Engineer: The target is a cyclic nucleotide-binding domain-containing protein from Pseudomonadota: MNIIRAKSFTAERAWGALDIANMGGITTRLHWTDQPYRWHVNDGEEVFVVLDGTVDMHYREAGEEKVATLEPGDIFFAGVGCEHVAHPRGEARILVVEKAGSV

The starting minibinder is: LYYPDLSEEDMRLIRMYKRVRRENRGGSPAIQAVIEEAAAALDALKRQGYKMPPYEFARRLRQILQRFMRRLRALQ

Co-folded model of the target and the binder:
Amino acid sequence: MNIIRAKSFTAERAWGALDIANMGGITTRLHWTDQPYRWHVNDGEEVFVVLDGTVDMHYREAGEEKVATLEPGDIFFAGVGCEHVAHPRGEARILVVEKAGSV
Amino acid sequence: LYYPDLSEEDMRLIRMYKRVRRENRGGSPAIQAVIEEAAAALDALKRQGYKMPPYEFARRLRQILQRFMRRLRALQ
């Protein structure tokens, strides 16, 4: 048994993470960040759960750039081919669920 | 991958890896084994990536991706 207190998690570098589990090839990882990430396209599915802080998620849908503001408890699902970039407002803690080895 | 300290060259290699992997999805059992080996190696690297200097992470990443390309080419 292990309790993880997301609101107190920090990492040495932006987007640094704590590996939580690999459950049958699906990994769960807690990230800390105070910096945006770059635009990227997943070749697999990604579940992005905001646990602390606010994140402006920029994504493309049918070629149109859109923005969704995610608060703690909000979940962003990036399907295959969904181009997106996360912009935290200050610090954020995010649980990422995806296939093991996803890059 | 959430690792901001990668060079543009590293990111280009990642994008190429993603394209090649996608193009070979549903291939022979031998191709699937190469894909699975790379995914397993990348998973192992990611679990340690925040415990090593960025240059070492990038070096190991390149080794994994280049091996993937070599092994896949040998099957073509």
């Amino acid at each position: 048994m292990n309790i993880i207190r997301a609101k107190s998690f920090t990492a040495e570098r932006a987007w640094g993470a704590l590996d939580i589990a690999n459950m049958g090839g699906i990994t769960t990882r807690l990230h800390w960040t105070d910096q945006p990430y770059r635009w990227h396209v997943n070749d697999g599915e990604e579940v992005f759960v905001v646990l602390d802080g606010t994140v402006d998620m920029h994504y493309r849908e049918a070629g149109e750039e859109k923005v969704a503001t995610l608060e703690p408890g909000d979940i962003f699902f990036a399907g295959v081919g969904c181009e997106h970039v996360a912009h935290p407002r200050g610090e954020a803690r995010i649980l990422v669920v995806e296939k093991a080895g996803s890059v | 991958l959430y690792y901001p300290d990668l060079s543009e060259e590293d990111m280009r290699l990642i994008r190429m890896y993603k394209r090649v992997r996608r193009e070979n999805r549903g291939g022979s059992p031998a191709i699937q084994a190469v894909i699975e080996e790379a995914a397993a190696a990348l998973d192992a690297l990611k679990r340690q990536g925040y415990k090593m200097p960025p240059y070492e992470f990038a070096r190991r990443l390149r080794q994994i991706l280049q091996r993937f390309m070599r092994r896949l080419r040998a099957l073509q």

Analyst: All structures and binding outcomes here are computed, not measured.

Engineer: Are valine in place of the binder's Ala39 and isoleucine in place of Pro54 a predicted upgrade?

Analyst: No, a sideways move, so the starting design remains the current lead. Before and after, position 39 only grazes the target's Ala100 and Gly101, and position 54 its Arg13. Such marginal contacts probably gain little from extra hydrophobic bulk.

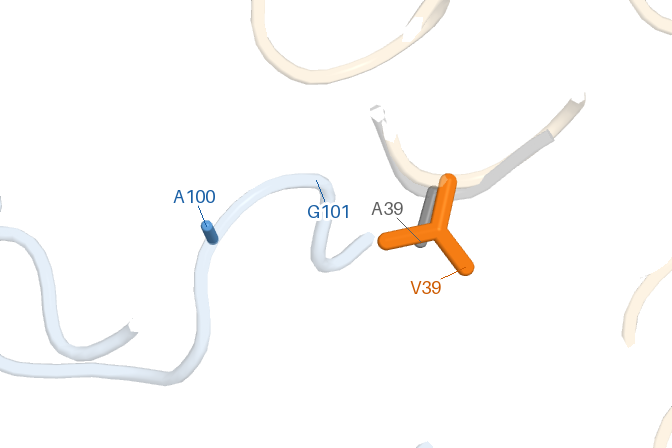
Valine in place of Ala39 near Ala100 and Gly101, with the old side chain gray, the new one orange and target residues blue. Here and below, any dashes link polar atoms that lie close in one sampled model; some don't hold up in repeat predictions, and the text doesn't count them.

Engineer: Would the binder hold more firmly with phenylalanine in place of Tyr2 and Tyr50, aspartate in place of Lys18 and phenylalanine in place of Arg21?

Analyst: No, far less firmly by prediction, with no reliable placement. Tyr2 normally nestles among the target's Trp15, His31, Tyr37, His40, Phe48 and Val96 and hydrogen-bonds to Glu46. Phenylalanine lacks the necessary hydroxyl, and Asp18 might repel the target's Asp43, but neither effect is isolated.

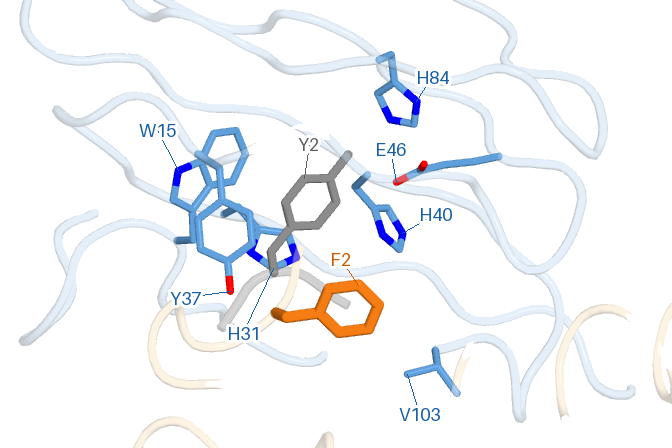
Phenylalanine in place of Tyr2, with the target's Trp15, His31, Tyr37, His40 and Glu46.

Engineer: True or false: glutamine in place of Lys18 plus tryptophan in place of Arg21 leaves predicted binding about equal.

Analyst: False; it is predicted to be worse. Gln18 keeps lysine's hydrogen bonds to the backbone of the target's Val41 and Val103 but loses its packing. Trp21 rests against the target's Asp43, where arginine formed a salt bridge. Either substitution could be responsible.

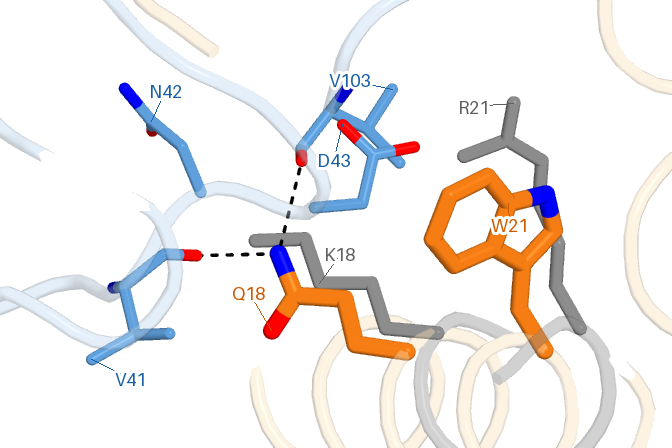
Glutamine in place of Lys18 and tryptophan in place of Arg21, with the target's Val41, Asp43 and Val103.

Engineer: Do valine in place of Leu1 and leucine in place of Ile14 improve on the current lead?

Analyst: No, they are a large predicted downgrade, leaving the binding position uncertain. Both original side chains lie against the target's Val103. The replacements are still hydrophobic, so shape may matter here.

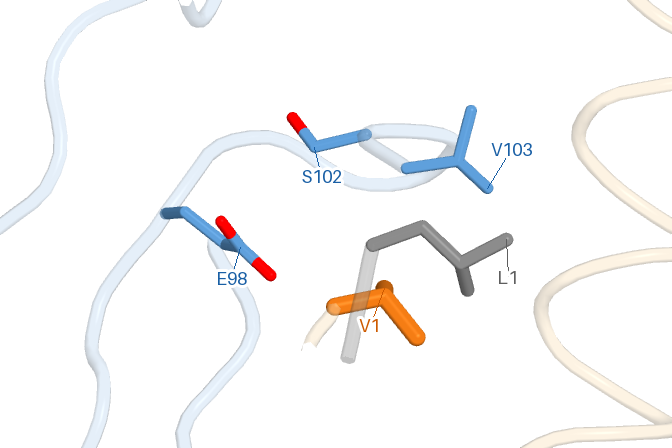
Valine in place of Leu1, with the target's Glu98, Ser102 and Val103.

Engineer: Would the grip tighten with arginine in place of Leu1, methionine in place of Tyr2, serine in place of Tyr3 and glutamine in place of Leu6?

Analyst: No, the modelled grip is far weaker, and no dependable complex emerges. In the current lead, this loop hydrogen-bonds through its backbone to the target's Tyr37 and Arg38, while Tyr3 bonds to Arg13. Removing both aromatic rings plausibly unseats it.

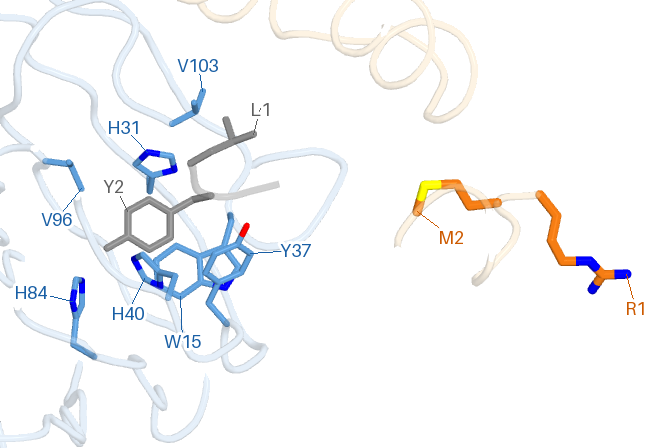
Methionine in place of Tyr2 and arginine in place of Leu1, overlaid on the earlier pose by the target's Trp15, Tyr37 and Val103.

Engineer: True or false: predicted binding is similar with glutamine in place of Tyr2, glutamate in place of Leu6 and Arg47, and valine in place of Met52.

Analyst: False; it comes out far worse, without a trustworthy arrangement. Glutamine cannot reproduce Tyr2's broad ring packing. Arg47 lies against the target's Asp19, so glutamate there may add repulsion.

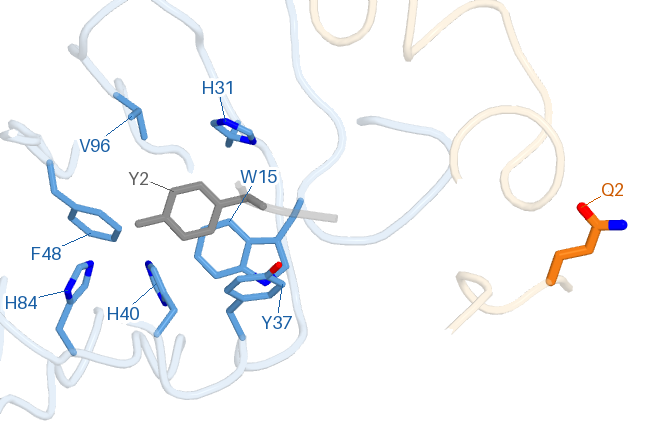
Glutamine in place of Tyr2, overlaid on the earlier pose by the target's Trp15, His31, Tyr37 and Phe48.

Engineer: Are alanine in place of Pro4 and asparagine in place of Arg47 an upgrade?

Analyst: No, a steep predicted downgrade, with the docking unresolved. Pro4 sits against the target's Trp15 and Tyr37, and its rigid ring may brace the binder's opening loop. Asn47 also removes a positive charge beside the target's Asp19.

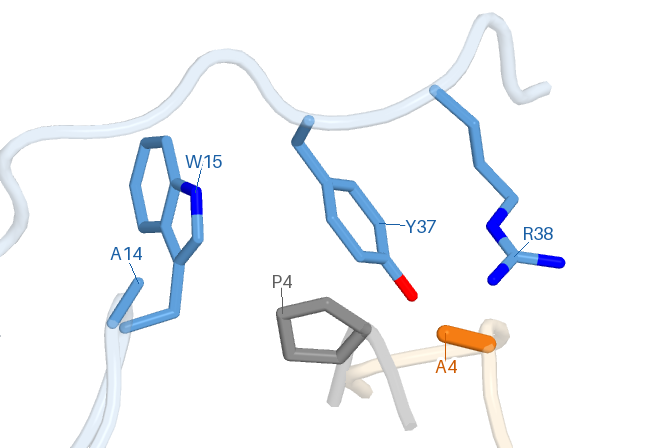
Alanine in place of Pro4, overlaid on the earlier pose by the target's Trp15, Tyr37 and Arg38.

Engineer: With aspartate in place of Ile14 and tyrosine in place of Pro54, would the binder hold more firmly?

Analyst: No, far less firmly in the prediction, which finds no convincing fit. Pro54 is peripheral, whereas Ile14 covers the target's Val103. A charged group against that nonpolar side chain is the likelier problem.

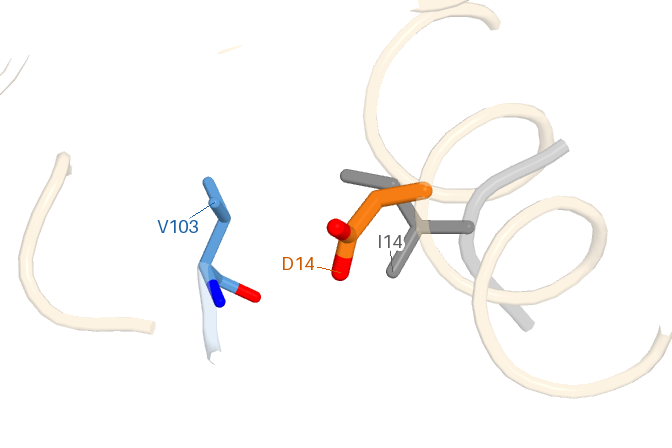
Aspartate in place of Ile14, with the target's Val103.

Engineer: The next mutant has valine in place of Ile14, tyrosine in place of Arg25, glycine in place of Asp43 and glutamine in place of Met52. True or false: it binds about like the current lead.

Analyst: False; it is expected to bind far worse and has no clear placement. Arg25 and Met52 make only glancing contact. Valine offers less surface to the target's Val103, while glycine removes a side chain touching its Ala100 and may loosen the binder's second helix.

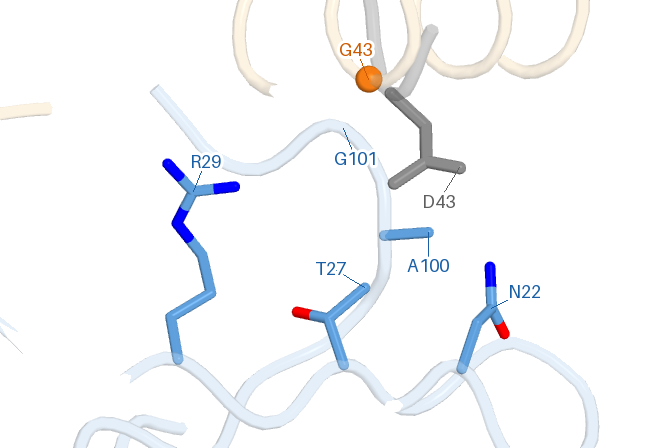
Glycine in place of the binder's Asp43, with the target's Arg29, Ala100 and Gly101.

Engineer: Is there an upgrade from alanine in place of Leu1, arginine in place of Tyr3, serine in place of Asp5 and histidine in place of Arg21?

Analyst: No, a large predicted downgrade, with no credible complex. The target's Arg13 normally hydrogen-bonds to Tyr3 and forms a salt bridge with Asp5. Swapping those partners for a like charge and a neutral residue could hurt, as could shrinking Leu1.

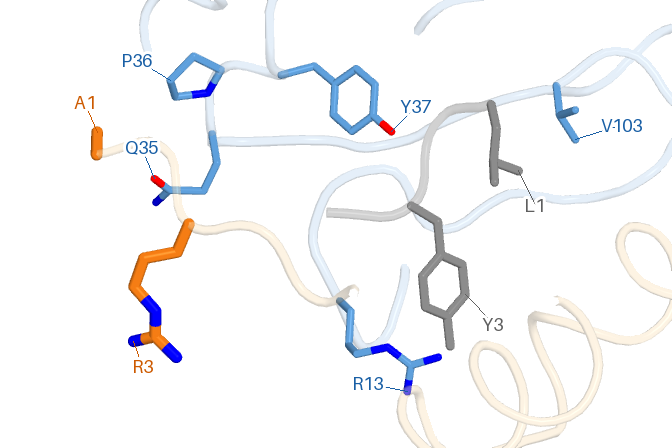
Arginine in place of Tyr3 and alanine in place of Leu1, overlaid on the earlier pose by the target's Arg13, Tyr37 and Val103.

Engineer: Would the hold be firmer with leucine in place of Met11, glutamate in place of Arg12, methionine in place of Arg21 and phenylalanine in place of Tyr50?

Analyst: Yes, it is predicted to be firmer, and this mutant becomes the current lead. Leu11 keeps the packing on the target's Arg38, and position 12 still has no steady contact. Met21 trades the salt bridge to the target's Asp43 for packing and removes a positive charge near its Lys99, possibly easing repulsion.

Phe50 gives up a hydrogen bond to the backbone of the target's Trp15 and now lies against Arg13, Trp15 and Gly16, so the hydroxyl appears dispensable. No single substitution can take the credit.

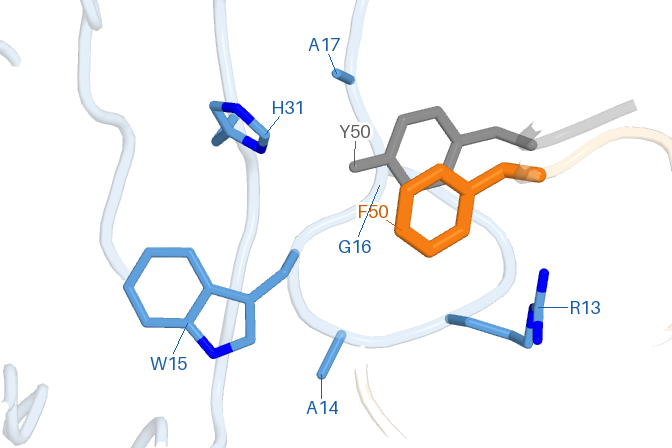
Phenylalanine in place of Tyr50, with the target's Arg13, Trp15, Gly16 and Ala17.

Engineer: True or false: glutamine in place of Leu11 and threonine in place of Met21 make little difference.

Analyst: False; predicted binding is far worse, and the placement becomes unreliable. Leu11 rests on the target's Arg38 and Met21 on its Asp43. Polar glutamine and short threonine may supply that packing poorly.

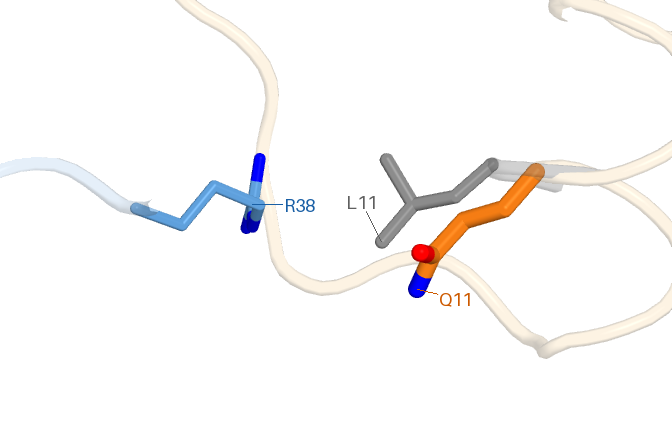
Glutamine in place of Leu11, overlaid on the earlier pose by the target's Arg38.

Engineer: Are methionine in place of Leu1 and glycine in place of the binder's Asp43 an upgrade?

Analyst: No, a large predicted downgrade, without a settled binding position. Their contacts with the target's Val103 and Ala100, respectively, are at stake. Both positions have featured in other much poorer mutants, but never alone.

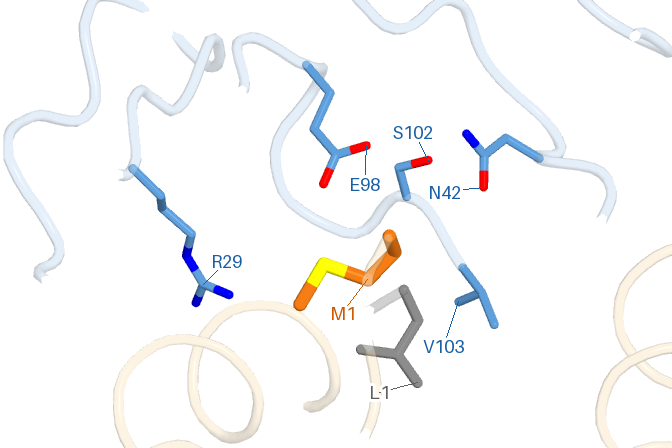
Methionine in place of Leu1, with the target's Asn42, Ser102 and Val103.

Engineer: Would valine in place of Tyr2 and leucine in place of Phe50 give a firmer hold?

Analyst: No, a far weaker one by prediction, with no dependable fit. Both original rings contact the target's Trp15. Smaller aliphatic side chains probably cover it poorly, and valine cannot hydrogen-bond to the target's Glu46.

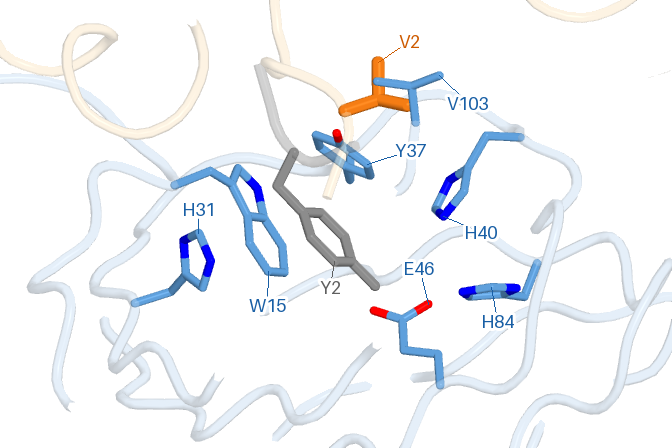
Valine in place of Tyr2, with the target's Trp15, His31, Tyr37 and Glu46.

Engineer: True or false: binding is about equal with glutamine in place of Ile14, tryptophan in place of Lys46, glutamate in place of Phe50 and tyrosine in place of Pro54.

Analyst: False; modelled binding is far worse, and the arrangement is uncertain. Despite sitting near the target's Arg29, Lys46 forms a salt bridge with Glu98 and bonds to the Ser102 backbone. Tryptophan cannot supply that charge, and the substitutions at 14 and 50 remove hydrophobic surface too.

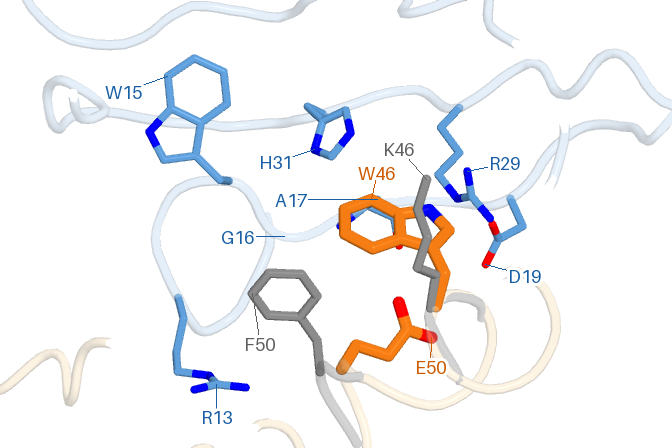
Tryptophan in place of Lys46 and glutamate in place of Phe50, overlaid on the earlier pose by the target's Arg13, Trp15 and Arg29.

Engineer: Are glutamine in place of Lys18 and histidine in place of Ala39 an upgrade?

Analyst: Yes, a predicted upgrade, and both carry forward. Gln18 preserves the hydrogen bonds to the backbone of the target's Val41 and Val103 and still touches its Asp43. His39 reaches the target's Lys99, a contact alanine lacked, and Leu1 gains a backbone hydrogen bond to its Asn42. Gln18 also appeared in a poorer mutant, so its effect may depend on the accompanying substitutions.

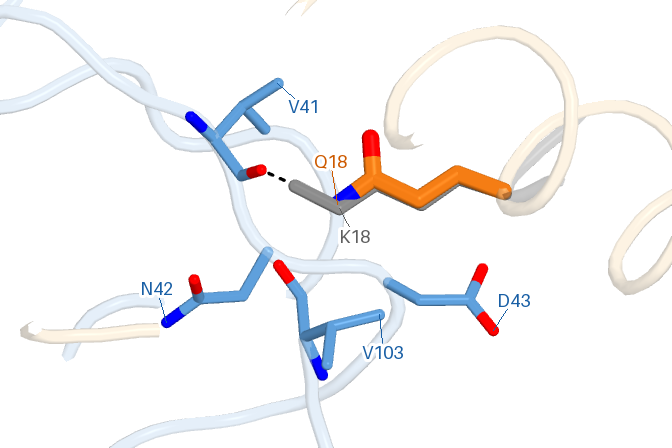
Glutamine in place of Lys18, with the target's Val41, Asn42, Asp43 and Val103.

Engineer: Which design is best overall?

Analyst: This last one, predicted to bind far better than the start. It carries Leu11, Glu12, Gln18, Met21, His39 and Phe50: LYYPDLSEEDLELIRMYQRVMRENRGGSPAIQAVIEEAHAALDALKRQGFKMPPYEFARRLRQILQRFMRRLRALQ

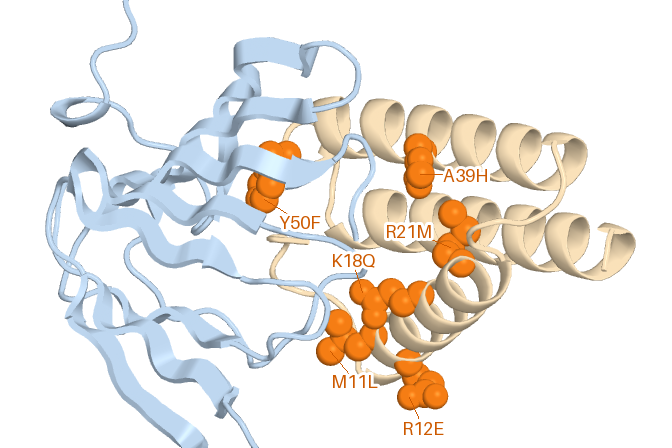
The final complex, with the target pale blue, the binder pale orange and side chains that differ from the start as orange spheres.

Engineer: What does this target want from a binder?

Analyst: The predictions favor tyrosine at binder position 2, filling the target's aromatic-rich pocket and bonding to Glu46, with the surrounding loop intact. They favor an aromatic ring at 50 against Trp15, leucine at 11 against Arg38, and Leu1, Ile14, Tyr17 and Leu42 around the target's Val103. Position 18 suits a long hydrogen-bond donor, 46 a lysine paired with the target's Glu98, and 21 and 39 methionine and histidine.

They disfavor mutants that replace Tyr2, reshape Leu1 or Ile14, remove the ring at 50 or put glycine at 43. Because substitutions always came in groups, each single-position preference remains an inference.